The target was the S100/CaBP-9k-type calcium binding subdomain domain-containing protein from Acanthomorphata.

Target sequence: MTMTDLETSMATIIAVFQKYSEREGDKHKLKKSELKDLLHDELPDLMAHVKDQAALDSLMESLDSDGDAECDFQEFMTFISMVTVCCHEFFEHEDE

Starting minibinder sequence: SERRRLLLIRLRIQFLVLLARQLAAENGGRGEVEIIVRLLKRTIRRLRAEGVDDLEMLLEIARESIFLFMGPTEDAERVARELRRALQ

Here is the predicted structure of the unmutated complex.
Amino acid sequence: MTMTDLETSMATIIAVFQKYSEREGDKHKLKKSELKDLLHDELPDLMAHVKDQAALDSLMESLDSDGDAECDFQEFMTFISMVTVCCHEFFEHEDE
Amino acid sequence: SERRRLLLIRLRIQFLVLLARQLAAENGGRGEVEIIVRLLKRTIRRLRAEGVDDLEMLLEIARESIFLFMGPTEDAERVARELRRALQ
Repeated sequence: MTMTDLETSMATIIAVFQKYSEREGDKHKLKKSELKDLLHDELPDLMAHVKDQAALDSLMESLDSDGDAECDFQEFMTFISMVTVCCHEFFEHEDE
Repeated sequence: SERRRLLLIRLRIQFLVLLARQLAAENGGRGEVEIIVRLLKRTIRRLRAEGVDDLEMLLEIARESIFLFMGPTEDAERVARELRRALQ
């Protein structure tokens, strides 16, 4: 069965999450270290602007809403949605 | 919870600052202050329309994020000042 671009994009997002969540511990959640690896490896251009440990720690604190240093898939999708909306809004205004 | 909501707002602003800086870098660094102010202004207005109406809280979160990623530079101070002026 041939997947559409949207279906492929959705499958890729799930695969990326699983790639990092399956490393250790609960295979359905991202540990803080796994999330950090995901951000650096999958969003390198954005993460290049996080230039010191204090900035990285602040960003990671914001991602860890429960304080348990773990991120489930639903929290990950909330993050993806937010970033995607921000990108979309920027491109709308750039074309004006 | 309220703490979770505040952390998500903070995250949204943090990534917006990062995104704006990347886009300015792709434009040869030109207009970085204007790009950041424009995007933050729009985002804060949208957050307020969604019911997050404590403007001083939003401006404090924005200032924190601006200085976190840009450092205590003249440009960071200009972004924070111009953002406050535009939204007050």

All structures and outcomes were computed, and none was measured in the laboratory.

## Round 1: Leu23Arg

Leu23, in binder helix 1, rested against target Phe90. After Leu23Arg, the binder was predicted to hold the target more loosely than the starting design did. The variant could not be placed reliably, so a loss of nonpolar packing was only a possible cause.

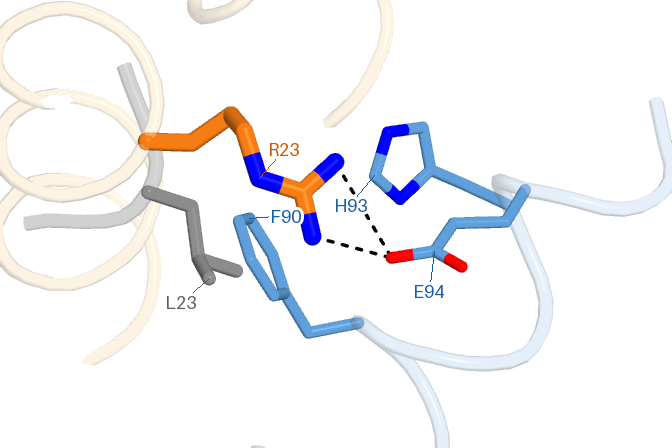
Leu23Arg near target Phe90, His93 and Glu94, with the old side chain gray, the new one orange and target residues blue. Here and below, any dashes link polar atoms that lie close in one sampled model; the description keeps to bonds found in a majority of the models.

## Round 2: Arg4Leu

Arg4, early in binder helix 1, hydrogen-bonded to target Ser65 and formed a salt bridge with Asp66. With Arg4Leu, the predicted hold on the target loosened. No dependable pose emerged, but leucine plausibly suited this polar loop poorly.

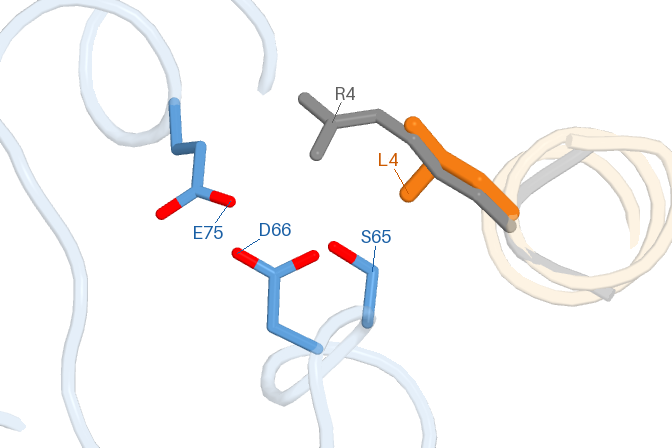
Arg4Leu, laid onto the earlier design's pose, near target Ser65, Asp66 and Glu75.

## Round 3: Arg21Leu

Arg21 of binder helix 1 lay against target His49. The Arg21Leu variant's predicted binding was stronger than that of the running best, and the swap was kept. Leucine touched the same histidine, so the contacts did not explain the gain; it may have covered the ring without the cost of partly burying a charge.

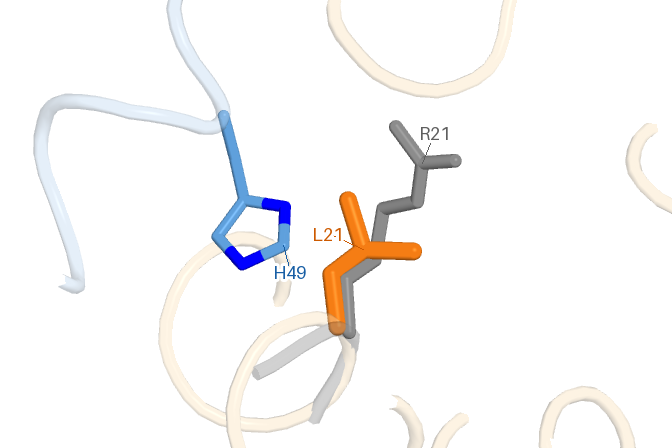
Arg21Leu beside target His49.

## Round 4: Arg42Lys

Arg42, in binder helix 2, hydrogen-bonded to the backbone of target Glu89 and leaned on His93. After Arg42Lys, the modelled binder held on about as tightly as the running best, which was retained. The shorter lysine only grazed Glu89, suggesting that the arginine's contacts contributed little.

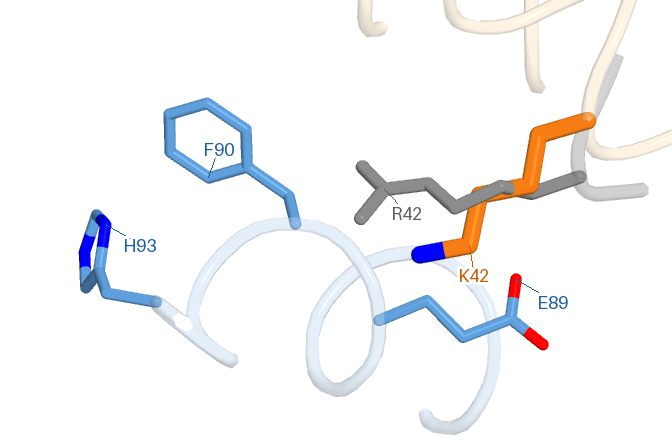
Arg42Lys near target Glu89, Phe90 and His93.

## Round 5: Leu11Tyr

Leu11 of binder helix 1 sat among target Ser62, Leu63 and Met82. With Leu11Tyr, the computed hold loosened. Tyrosine kept Ser62 and Met82 but exchanged Leu63 for Phe79. Nearby contacts shifted too, with binder Phe15 leaving target Val83 and reaching Leu46 and Leu63. The larger, more polar ring probably disturbed the seating of the helix.

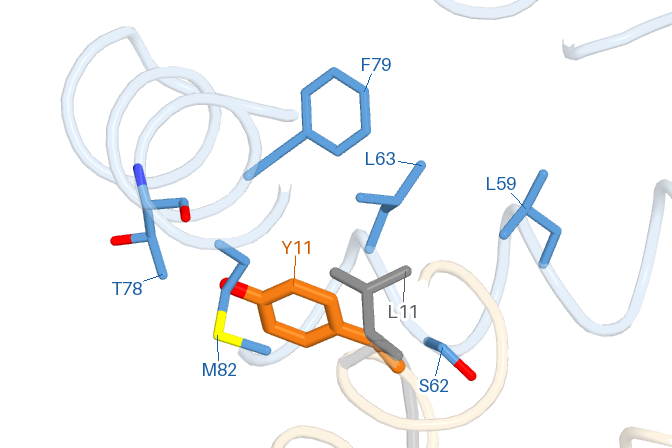
Leu11Tyr among target Ser62, Leu63, Phe79 and Met82.

## Round 6: Phe15Tyr

Phe15, midway along binder helix 1, contacted target Leu59, Phe79 and Val83. The Phe15Tyr variant's predicted binding was far weaker than that of the running best. Its placement was uncertain, but the added hydroxyl may have lacked both room and a hydrogen-bond partner in this hydrophobic patch.

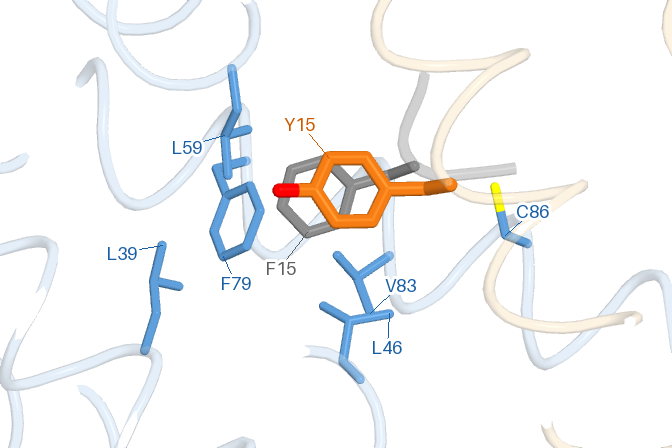
Phe15Tyr among target Leu46, Leu59, Phe79 and Val83.

## Round 7: Leu7Lys/Leu19Val/Leu23Arg

In binder helix 1, Leu7 touched target Ser62 and Ser65, Leu19 touched target Leu46, Cys86 and Cys87, and Leu23 touched target Phe90. After Leu7Lys/Leu19Val/Leu23Arg, the binder was predicted to hold on more tightly than the running best, and all three swaps were carried forward.

Lys7 stayed against Ser65, formed a salt bridge with target Glu61 and hydrogen-bonded to the backbone of target Asp64. Val19 and Arg23 kept their predecessors' partners, while binder Arg10 lost its bonds to target Ser58 and Glu61. The lysine's polar contacts may have helped, but no single swap could be credited. Leu23Arg had been unfavorable alone, so its cost was either outweighed or dependent on context.

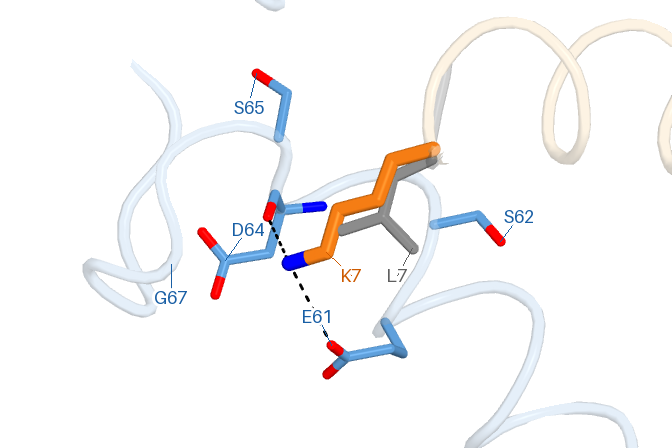
Leu7Lys near target Glu61, Ser62, Asp64 and Ser65.

## Round 8: Arg4Met

Binder Arg4 still lay against target Ser65 and paired with Asp66. With Arg4Met, the modelled hold loosened. Methionine preserved the Ser65 contact but not the salt bridge and, like leucine, seemed a poor match for the polar loop.

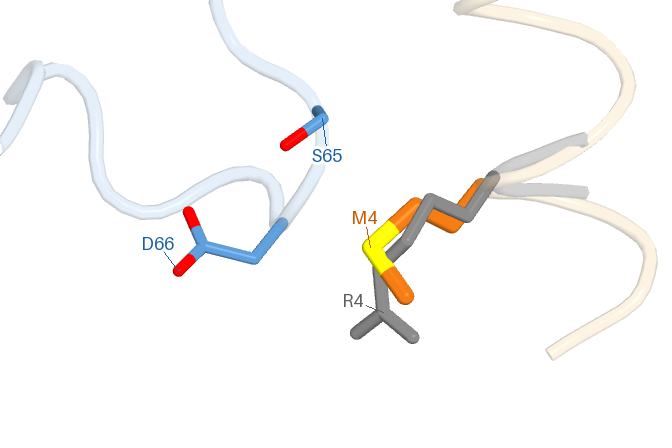
Arg4Met beside target Ser65 and Asp66.

## Round 9: Leu39Ala

Leu39 of binder helix 2 abutted target Phe90. The Leu39Ala variant's computed binding was stronger than that of the running best, which it replaced. Alanine still reached Phe90, and the smaller side chain may have let the ring settle more easily against the binder.

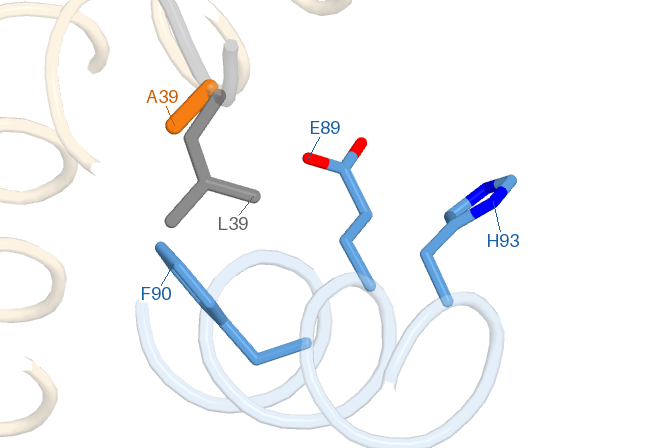
Leu39Ala near target Glu89, Phe90 and His93.

## Round 10: Arg4Glu

Binder Arg4 again contacted target Ser65 and bridged to Asp66. After Arg4Glu, the binder was expected to hold on about as tightly as the running best, and arginine stayed. Glutamate touched both residues without a salt bridge. Because charge reversal was tolerated and two hydrophobic swaps were not, polarity appeared to matter more here than the ion pair.

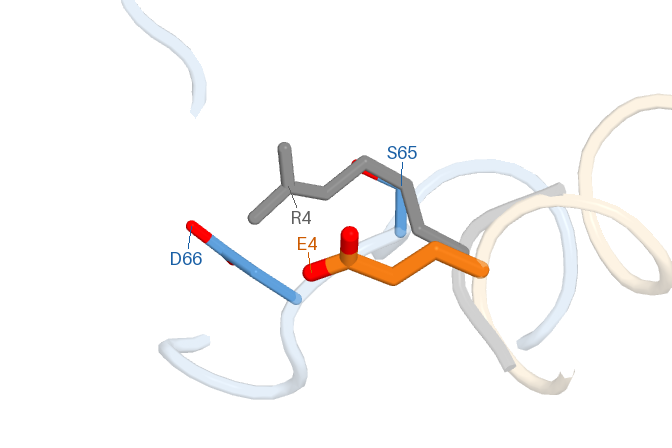
Arg4Glu beside target Ser65 and Asp66.

## Round 11: Ala20Lys

Ala20 of binder helix 1 sat against target Phe90. With Ala20Lys, the predicted hold loosened. Lysine merely brushed target Cys86 and Glu89. Binder Val19 and Ala39 also lost Phe90, and binder Phe15 lost target Leu46. The long, charged side chain probably disrupted the close packing around Phe90.

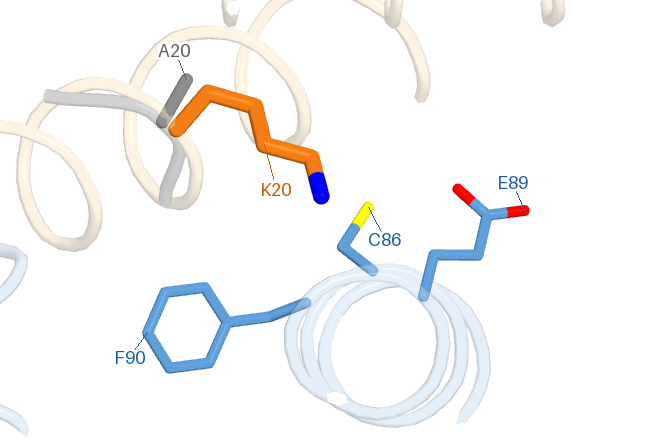
Ala20Lys near target Cys86, Glu89 and Phe90.

## Round 12: Phe15Val

Binder Phe15 now contacted target Leu46, Leu59, Phe79 and Val83. The Phe15Val variant's modelled binding was stronger than that of the running best, and the swap was adopted. Valine nestled among target Phe79, Met82, Val83 and Cys86, while binder Leu18 took over Leu46 and Leu59. Binder Val19 and Gln22 lost Leu46, and Gln22 gave up a hydrogen bond to target His49. Taken with the tyrosine result, this suggested that a compact nonpolar residue fitted the patch better than an aromatic ring.

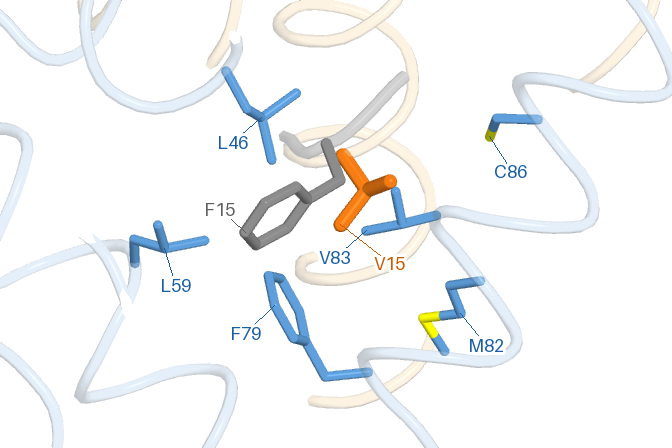
Phe15Val among target Leu46, Leu59, Phe79, Met82, Val83 and Cys86.

## Round 13: Arg23Met

Binder Arg23 lay against target Phe90. After Arg23Met, the binder was predicted to hold on about as tightly as the running best, so arginine remained. Methionine kept Phe90 and added target Cys87. In this background, either long side chain apparently covered the ring adequately.

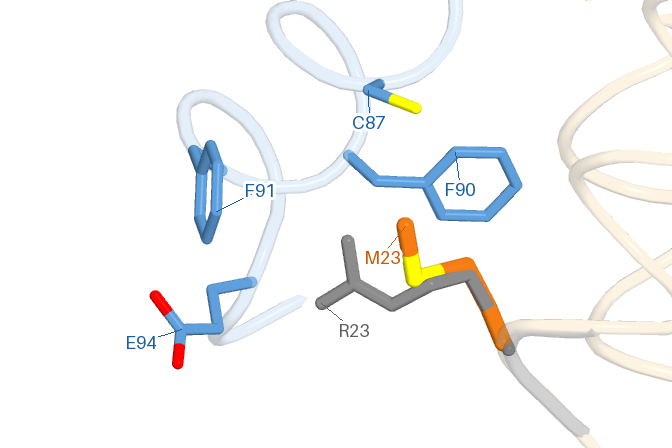
Arg23Met near target Cys87, Phe90, Phe91 and Glu94.

## Round 14: Ile35Val

Ile35 of binder helix 2 also touched target Phe90. With Ile35Val, the computed hold was essentially unchanged, and the swap was not kept. Valine maintained the contact, so isoleucine's extra carbon seemed dispensable.

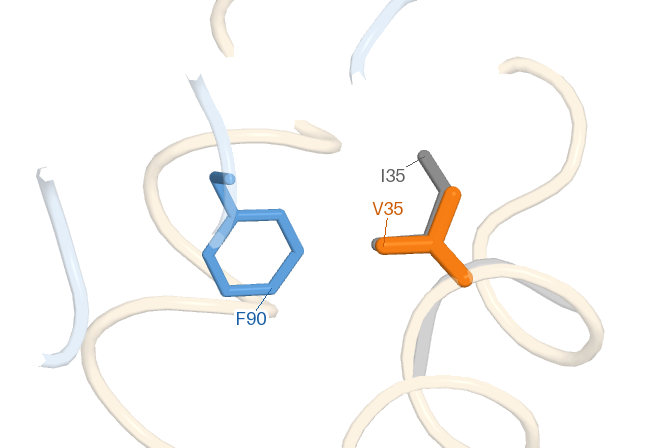
Ile35Val beside target Phe90.

## Round 15: Gln22Arg

Gln22 of binder helix 1 rested on target Asp45 and made a backbone hydrogen bond to His49. The Gln22Arg variant's predicted binding was on par with that of the running best, and glutamine was retained. Arginine reproduced both contacts without forming a salt bridge to Asp45, which may explain why its charge added nothing.

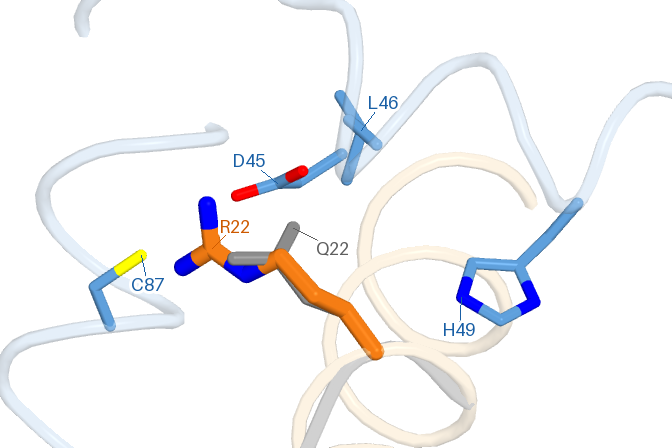
Gln22Arg near target Asp45, Leu46, His49 and Cys87.

## Round 16: Ala25Ser

Ala25, late in binder helix 1, scarcely reached target His49. After Ala25Ser, the modelled binder held on about as tightly as the running best, which stood. Serine was equally peripheral, probably leaving its hydroxyl little to contribute.

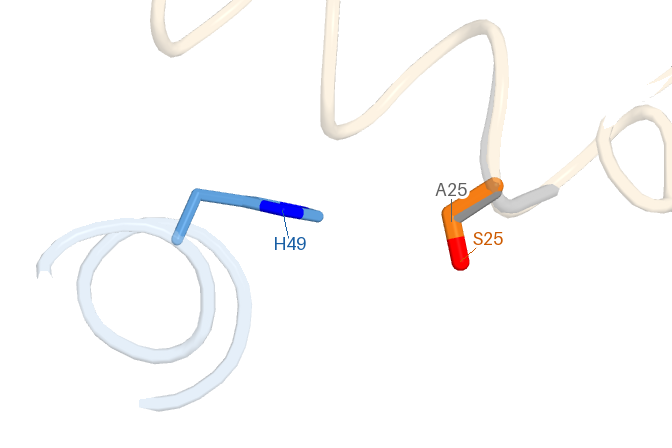
Ala25Ser beside target His49.

## Overall best design

The round 12 variant ranked highest, with predicted binding far stronger than that of the starting design. It carried Leu7Lys/Phe15Val/Leu19Val/Arg21Leu/Leu23Arg/Leu39Ala, and its interface was modelled with confidence.

Final sequence: SERRRLKLIRLRIQVLVLVALQRAAENGGRGEVEIIVRALKRTIRRLRAEGVDDLEMLLEIARESIFLFMGPTEDAERVARELRRALQ

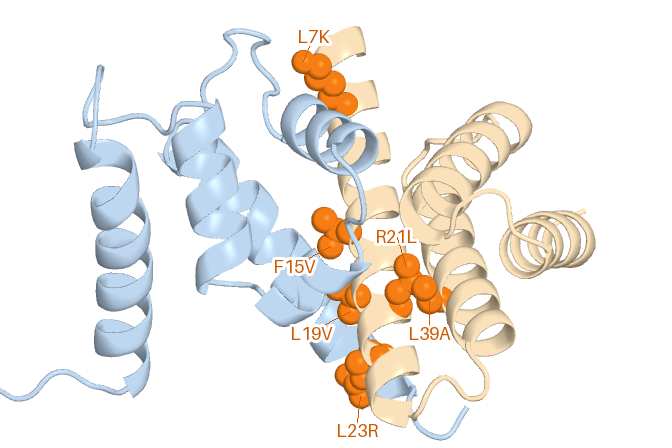
The whole final complex, with the target pale blue, the binder pale orange and side chains that differ from the start as orange spheres.

## What the predictions favored

Binder helix 1 carried most of the interface. The predictions favored aliphatic residues at binder positions 11, 15, 18 and 19, against the target's hydrophobic surface of Leu46, Leu59, Leu63, Phe79, Met82, Val83 and Cys86, although position 18 was never varied and position 19 never alone. Valine outranked phenylalanine at 15, and leucine outranked arginine at 21, beside target His49. Around target Phe90, alanine was preferred at binder positions 20 and 39, whereas 35 accepted isoleucine or valine and 23, in the later background, arginine or methionine.

Near target Glu61 and the Asp64 to Asp66 loop, the favored designs had a charged residue of either sign at binder position 4 and lysine at 7, the latter tested only in combination. The swaps tried at binder positions 22, 25 and 42 made little difference. The predictions argued against tyrosine at 11 and especially 15, lysine at 20, and hydrophobic side chains at 4.